# Fitting a minibinder to a viral helix-turn-helix protein

The site on this target puts greasy and charged chemistry side by side. One helix displays leucines, isoleucines and a methionine among lysines, arginines and glutamates, while another is rich in arginine. A binder must cover the nonpolar surface without stranding those charges away from water or a partner.

The target is a DNA-binding protein with a helix-turn-helix domain, from a viral metagenome, and the binder is a three-helix minibinder of 80 residues. All structures and changes in binding described here come from computation, not experiment.

Target sequence: MRTVQNDRKIKLIEKRLKRIEEMIDLLPTVTSFDLKQLELIDKKILNVLHVKGTDGATTTEIADNLGYEDPEGSGRVTVYRRLKRIERVTSRAKGLPFVITESRRWFLNFDDYDFRIKDDVLEKIE

Starting binder: MTEEERKKKAKEVEKEFDKYMNEYYEYVMENGDDLGDEALDLSEKMMDIFEENFEVMYTAFLLALGEELIEILKEILKSQ

Here is the predicted structure of the unmutated complex.
């Protein structure tokens, strides 16, 4: 059951959400994207997915592979957030995402891209 | 503002955004579906950061953080 104070907070969130959506719509579509803009953690995540190939991986499996102490908790959250950012950024910049999710598993988008890994670091995407 | 100054500011904004988003997700993991004042307060901080830093939101990562914020706000509203 919502209180009067919570009702006011919820209505304010609704109004601010609409404003934020409108602000994002005003921004130009997609700036250039360069692999150098990916952080080391992003490249490590992509390398784990590259090793997994078409089997893919859950965020917990990725976090565990990366050595997070809590792969089912904060590690999973961190990996999820990085994957979602990669998905959104590359969709905006390239038109098609580098990563795809299906049934809580994440995959590299091998259908649209060739991924080249050297020394466990993503070197090139074509 | 120069392009280098804009990029530096965007990195600072990204770090501040990440701080509160991680706190939000940790709160949700500990408290589940029980939406408390802390979740609402964290969402307000994230909205403030976005609105105050709109001028540097040209980077693809900051736009992605904005889209992540939209998803969080929609989940909060749906839980009500």
């Amino acid at each position: 059951m919502r209180t009067v104070q919570n009702d006011r907070k919820i209505k304010l969130i609704e109004k601010r959400l609409k404003r934020i959506e409108e602000m994002i719509d005003l921004l130009p579509t997609v700036t250039s994207f360069d692999l150098k803009q990916l952080e080391l953690i992003d490249k490590k995540i992509l390398n784990v997915l590259h090793v997994k190939g078409t089997d893919g991986a859950t965020t917990t499996e990725i976090a565990d592979n990366l050595g997070y102490e809590d792969p089912e908790g904060s590690g999973r959250v961190t990996v999820y957030r990085r994957l979602k950012r990669i998905e959104r950024v590359t969709s905006r910049a390239k038109g098609l995402p580098f990563v795809i999710t299906e049934s809580r598993r994440w995959f590299l988008n091998f259908d649209d891209y060739d991924f080249r890994i050297k020394d466990d670091v993503l070197e090139k995407i074509e | 503002m120069t392009e280098e100054e804009r990029k530096k500011k965007a990195k600072e904004v990204e770090k501040e955004f990440d701080k509160y988003m991680n706190e939000y997700y940790e709160y949700v993991m500990e408290n589940g579906d029980d939406l408390g004042d802390e979740a609402l307060d964290l969402s307000e901080k994230m909205m403030d950061i976005f609105e105050e830093n709109f001028e540097v939101m040209y980077t693809a990562f900051l736009l992605a953080l904005g889209e992540e914020l939209i998803e969080i706000l929609k989940e909060i509203l749906k839980s009500q």

Each candidate is built on, and compared with, the template, meaning the best design so far. Swaps are always in the binder.

## Glu67 to Asp

Glu67, on the binder's third helix, forms a salt bridge with the target's Arg92. Swapping it for Asp is predicted to weaken binding sharply, and the template stays.

No reliable pose emerges. Asp keeps the charge but is one carbon shorter, so this pairing may depend on reach.

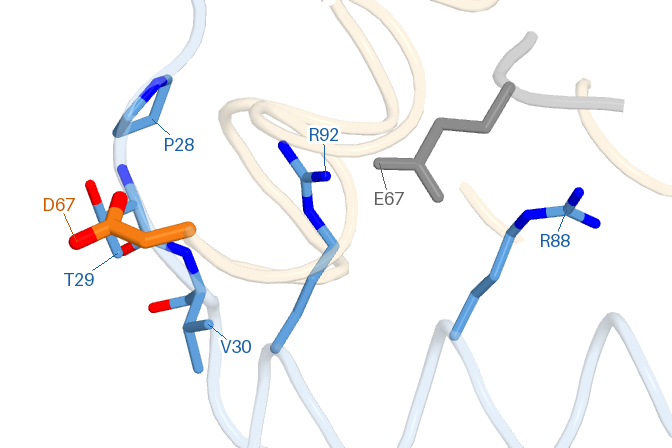
Glu67 to Asp, overlaid on the earlier pose near target Val30, Arg88 and Arg92, with the old side chain gray, the new one orange and target residues blue. In every panel, a dashed line is a polar contact in that particular model; only those that persist from model to model count as bonds in the text.

## Tyr58 to Thr and Glu68 to Phe

The binder's loop residue Tyr58 rests on target Leu27 and Pro28, while Glu68 in helix 3 pairs with target Arg81. The candidate is predicted to bind worse and is set aside.

Thr58 makes no lasting contact, and Phe68 only grazes the target's Arg88. The pose shifts, and binder helix 1 loses its salt bridges to Arg85 and its hydrogen bond to Arg81. Either the lost packing or the lost charge could be responsible.

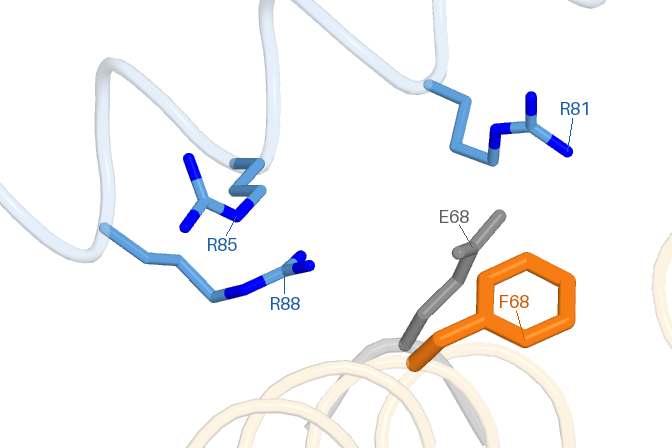
Glu68 to Phe, with target Arg81, Arg85 and Arg88.

## Tyr25 to Asn and Phe54 to Tyr

In binder helix 1, Tyr25 lies against target Val77 and Arg81; in helix 2, Phe54 covers target Met23 and Leu27. The score is essentially unchanged, so the template stands.

Asn25 keeps only Val77, Tyr54 retains the old contacts, and binder Glu68 trades Arg81 for Arg85. The large ring at 25 seems dispensable and a hydroxyl at 54 tolerable, unless their effects cancel.

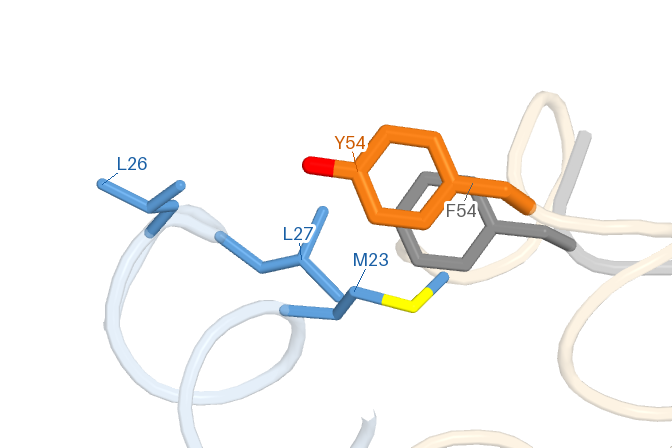
Phe54 to Tyr, with target Met23, Leu26 and Leu27.

## Glu51 to Trp and Ile70 to Val

Glu51 in binder helix 2 bridges the target's Arg16 and Arg19 and touches Met23. Ile70 in helix 3 sits against target Leu17, Ile20, Glu21 and Ile24. This candidate is far inferior by the score and is dropped.

Its placement on the target is uncertain. Trp cannot supply the negative charge and Val offers less nonpolar surface, so both are plausible causes.

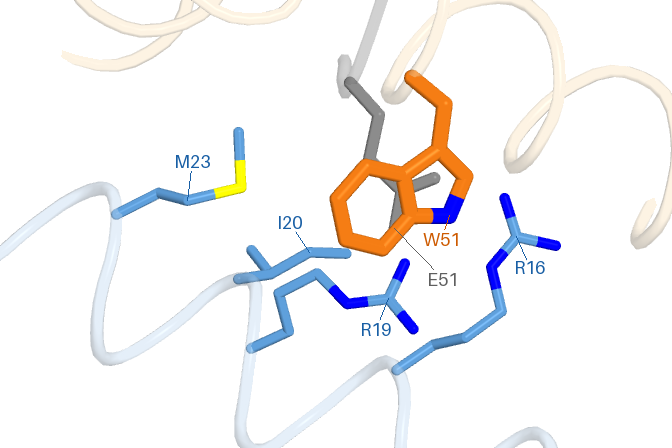
Glu51 to Trp, overlaid on the earlier pose beside target Arg16, Arg19, Ile20 and Met23.

## Phe17 to Tyr

Phe17, in binder helix 1, has no consistent contact with the target. With Tyr here, the design is predicted to bind better and becomes the template.

Tyr17 just brushes the target's Arg81. Elsewhere, binder Leu62 gains target Leu27 and binder Phe50 loses target Met23. A hydroxyl may suit the arginine's surroundings, but so light a contact does not explain the gain well.

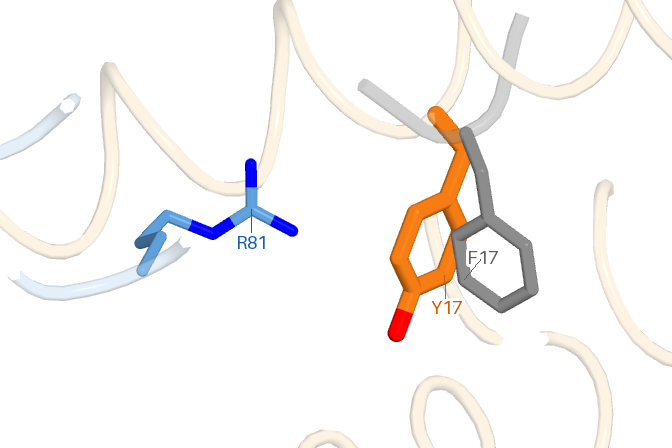
Phe17 to Tyr, with target Arg81.

## Glu68 to Phe and Lys74 to Arg

Both positions lie in binder helix 3. Glu68 pairs with target Arg81, and Lys74 lies along target Leu17 while pairing with Glu21. Predicted binding is much worse, and neither swap is kept.

The complex has no dependable pose. Arg preserves the charge at 74 while Phe removes it at 68, making the latter the likelier suspect, though Arg's broader tip could also fit poorly.

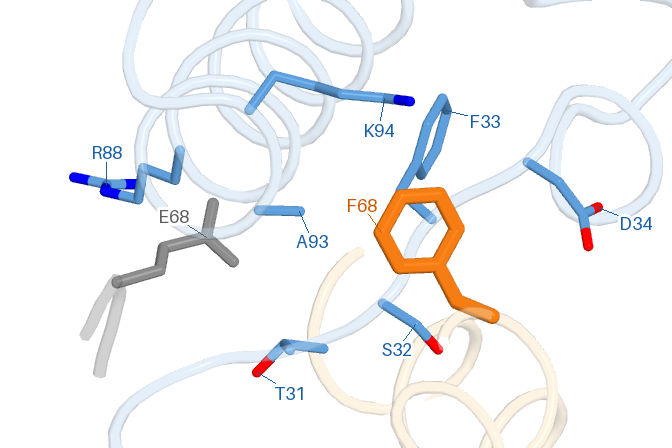
Glu68 to Phe, overlaid on the earlier pose, with target residues including Phe33, Asp34, Arg88 and Lys94.

## Ala60 to Lys and Phe61 to Tyr

Near the start of binder helix 3, Ala60 skims the target's Val89, and Phe61 leans on its Gln37, Arg85 and Val89. The pair is predicted to strengthen binding, and both swaps enter the template.

Neither new side chain holds a steady target contact. However, binder Phe50 regains target Met23, and binder Glu71 adds a salt bridge to target Lys84. The benefit may be indirect, through a small change in how the helices settle.

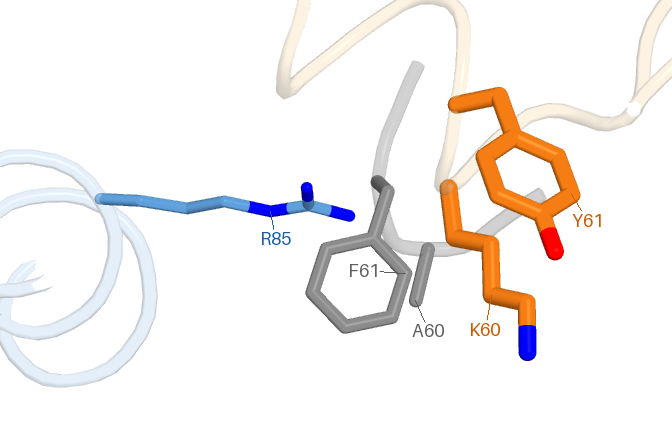
Phe61 to Tyr and Ala60 to Lys, with the old binder overlaid on the new pose and target Arg85 shown.

## Glu68 to Thr and Ile70 to Met

Binder Glu68 now pairs with target Arg81 and lies against Arg88, while binder Ile70 meets target Leu17, Ile20 and Glu21. The swaps are predicted to weaken binding greatly, leaving the template as it is.

No trustworthy pose is found. Thr removes the acid, as Phe did, and flexible Met may fill the space less well than branched Ile. Their effects cannot be separated.

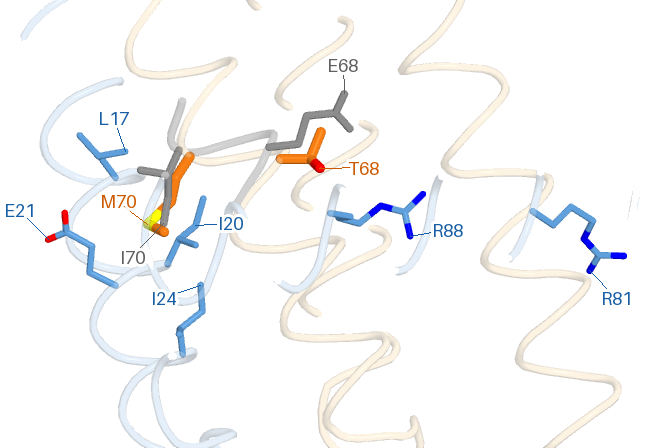
Ile70 to Met and Glu68 to Thr, with target Leu17, Ile20, Glu21, Ile24, Arg81 and Arg88.

## Met29 to Arg and Ile70 to Ser

Met29 in binder helix 1 touches target Gly73, Arg76 and Val77, and binder Ile70 again starts on the patch around target Leu17 and Ile20. By the score the result is far inferior, and it is not carried forward.

Arg29 lies against the target's Arg76, bringing like charges together. Ser70 scarcely reaches its neighbours, and binder Asp48 loses its bridge to target Arg16. Repulsion and poorer nonpolar packing could both contribute.

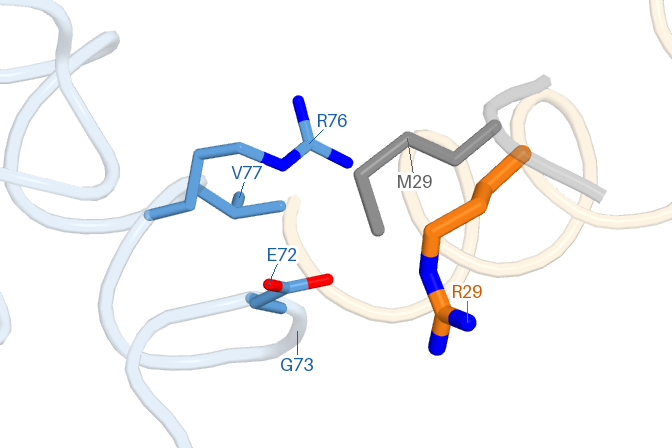
Met29 to Arg, with target Glu72, Gly73, Arg76 and Val77.

## Glu44 to Phe and Tyr61 to Phe

Glu44 in binder helix 2 barely reaches the target's Arg16, and binder Tyr61 has no regular partner. The candidate is predicted to bind about as well as the template, which is retained.

Phe44 spreads over target Lys9, Leu12 and Ile13, while Phe61 remains unengaged. Binder Tyr25 loses target Val77, and binder Glu71 approaches the like-charged target Glu87. Such costs may offset the added packing.

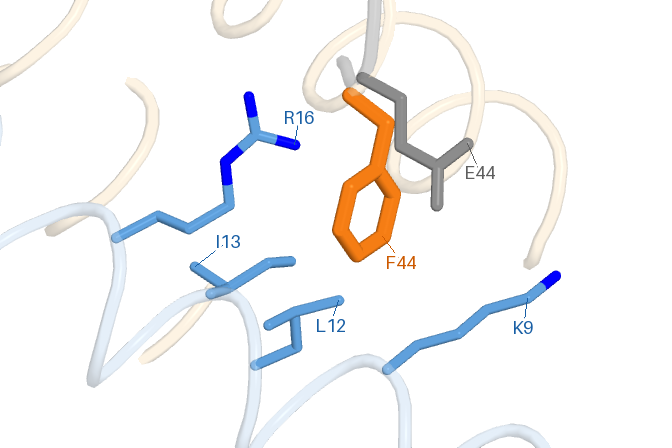
Glu44 to Phe, with target Lys9, Leu12, Ile13 and Arg16.

## Glu44 to Ser and Glu51 to Asp

Of these helix 2 acids, Glu44 hardly touches the target's Arg16, whereas Glu51 pairs with both Arg16 and Arg19. The design is predicted to bind far worse and is discarded.

The model cannot place it with confidence. Since Phe at 44 was tolerated, that acid appears expendable, and suspicion falls on Asp51, which may be too short to span the arginines.

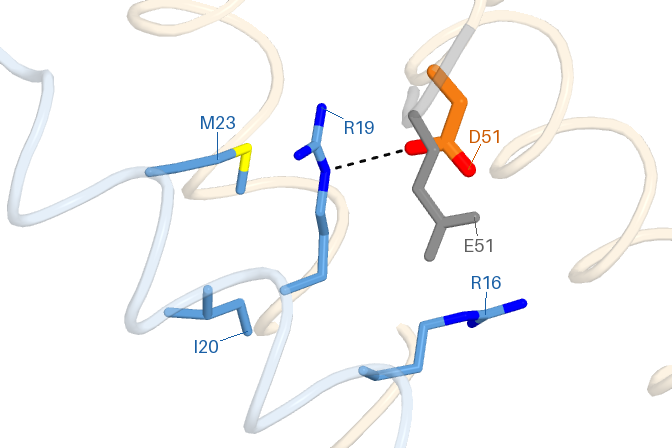
Glu51 to Asp, with target Arg16, Arg19, Ile20 and Met23.

## Met29 to Phe and Glu44 to Phe

Binder Met29 rests on target Gly73, Arg76 and Val77, while binder Glu44 has only its faint contact with target Arg16. This combination is superior by the score and takes over as the template.

Phe29 covers the target's Arg76, Val77 and Tyr80, and Phe44 again covers Lys9, Leu12 and Ile13. Rings can pack against the carbon chains of Lys and Arg as well as nonpolar residues, which probably helps. The earlier tie with Phe44 hints that Phe29 matters, but that candidate also changed position 61.

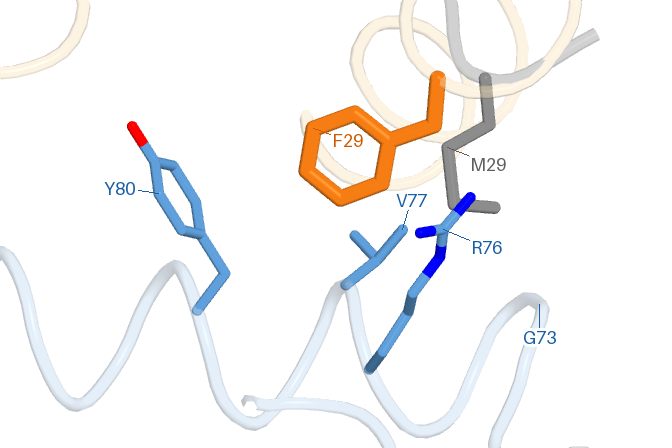
Met29 to Phe, with target Gly73, Arg76, Val77 and Tyr80.

## Ala64 to His and Leu77 to Phe

In binder helix 3, Ala64 sits against target Arg85, and Leu77 against target Ile13 and Glu14. Enlarging both is predicted to weaken binding, so the template is unchanged.

His64 hydrogen-bonds to the target's Arg85, and Phe77 adds Ile10 to the old contacts. These gains do not explain the decline, though the extra bulk might strain the fit.

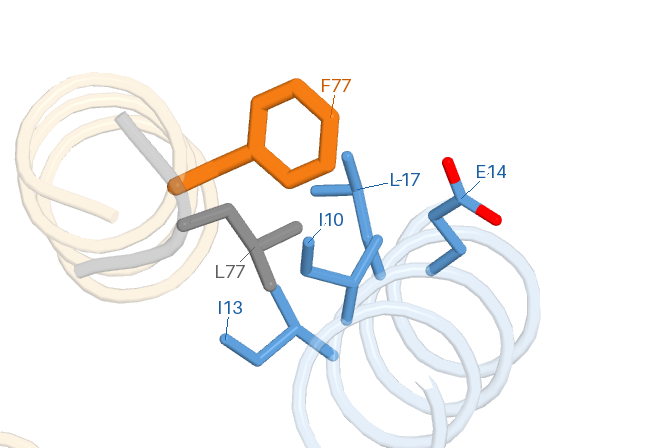
Leu77 to Phe, with target Ile10, Ile13, Glu14 and Leu17.

## Asp48 to Trp and Gln80 to Tyr

Asp48 in binder helix 2 forms a salt bridge with target Arg16, and the binder's terminal Gln80 touches target Ile10. The candidate scores as far inferior and goes no further.

Trp48 finds no stable partner. Binder Tyr80 reaches target Asn6, Lys9, Ile10 and Ile13, but binder Phe44 loses Lys9 and Ile13, and Asp41 loses its bridge to Lys9. The new tyrosine may compete for occupied surface, compounding the lost charge pair at 48.

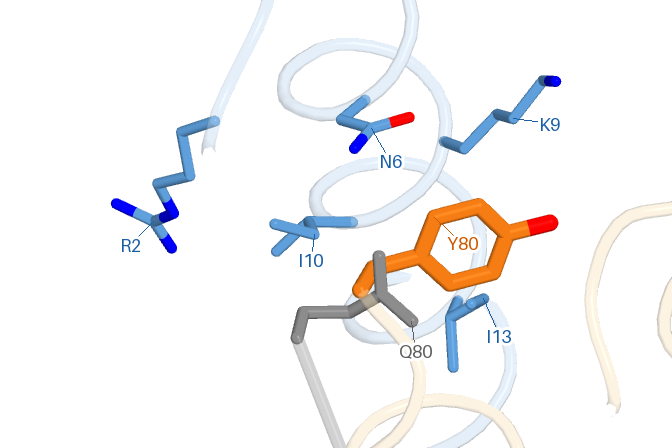
Gln80 to Tyr, with target Arg2, Asn6, Lys9, Ile10 and Ile13.

## Asp18 to Leu and Phe29 to Tyr

On binder helix 1, Asp18 pairs with target Arg81, and Phe29 covers target Arg76, Val77 and Tyr80. The prediction is for worse binding, and both swaps are left behind.

Neither new residue keeps hold of the target, and binder Met21, Asn22 and Tyr25 also lose contacts. New contacts from binder Tyr58 and Thr59 to target Asp111 apparently do not compensate. Helix 1 seems to lift away, through either the missing acid or the added hydroxyl.

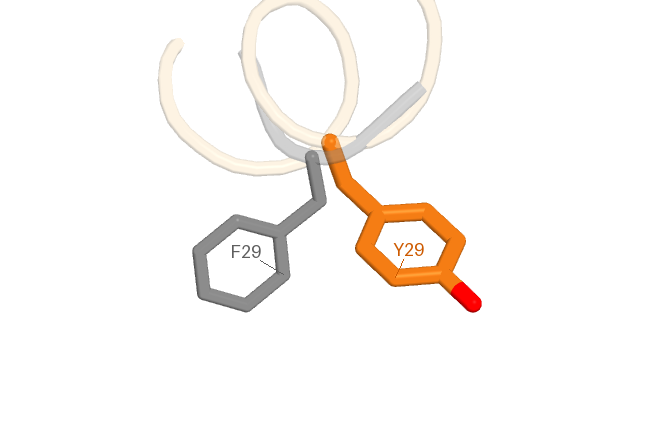
Phe29 to Tyr, with the old binder overlaid on the new pose and no target residue near enough to draw.

## Tyr25 to Leu and Leu40 to Tyr

Binder Tyr25 lies on target Val77, Tyr80 and Arg81, while Leu40 in helix 2 touches target Lys9. The candidate is predicted to bind better and becomes the template.

Leu25 preserves the old contacts, consistent with the earlier sign that a ring is unnecessary there. Tyr40 extends across the target's Asn6, Lys9 and Ile10. That wider coverage is a plausible source of the gain, though neither swap is tested alone.

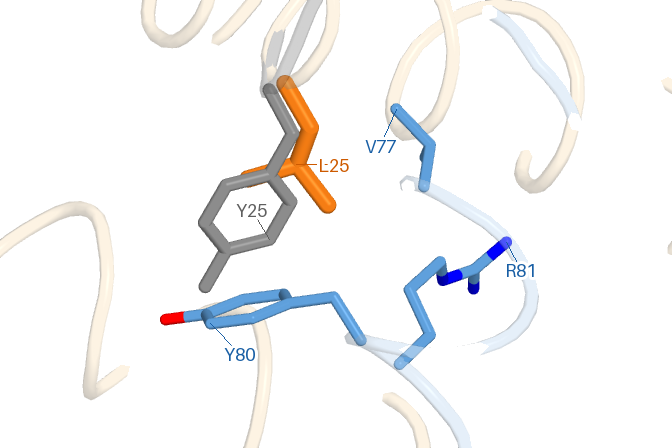
Tyr25 to Leu, with target Val77, Tyr80 and Arg81.

## The resulting design

This last template is the best overall. It has a confidently modelled interface and is predicted to bind far better than the starting design. It carries Phe17 to Tyr, Tyr25 to Leu, Met29 to Phe, Leu40 to Tyr, Glu44 to Phe, Ala60 to Lys and Phe61 to Tyr.

Final binder: MTEEERKKKAKEVEKEYDKYMNEYLEYVFENGDDLGDEAYDLSFKMMDIFEENFEVMYTKYLLALGEELIEILKEILKSQ

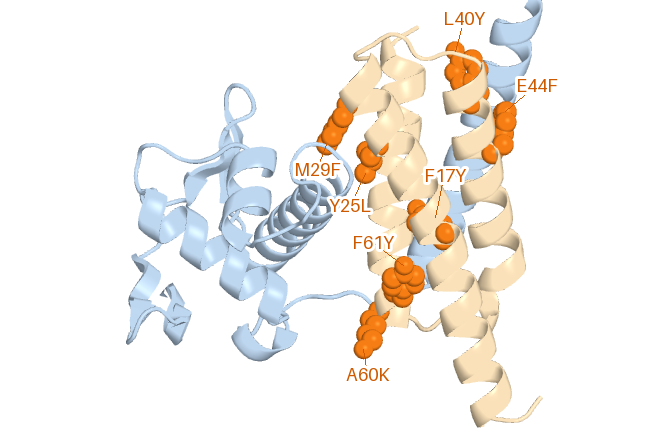
The whole final complex, with the target pale blue, the binder pale orange and side chains that differ from the start as orange spheres.

## What this target wants

The predictions favor a nonpolar centre flanked by well-placed charges. Binder Met47, Phe50, Phe54, Leu63, Ile70, Leu73 and Leu77 cover the target's stripe from Ile13 to Leu27. Ile looks worth keeping at 70, since Val, Met and Ser each appear in candidates with large predicted losses, although always with a second swap.

The target's arginines call for acids: binder Asp48 and Glu51 for Arg16, Glu51 also for Arg19, Asp18 and Glu68 for Arg81, Glu71 for Arg88, and Glu67 for Arg92. Full glutamate length is favored at 67, where the swap is isolated, and probably at 51. Binder Lys74 supplies the opposite charge for target Glu21.

Toward the edges, the predictions favor binder Leu25 and Phe29 over target Val77 and Tyr80, and rings at binder 40 and 44 around target Lys9. They argue against removing or shortening paired acids, placing a positive charge beside target Arg76, and adding bulk to surface that is already covered. A longer list of contacts does not by itself mean stronger predicted binding.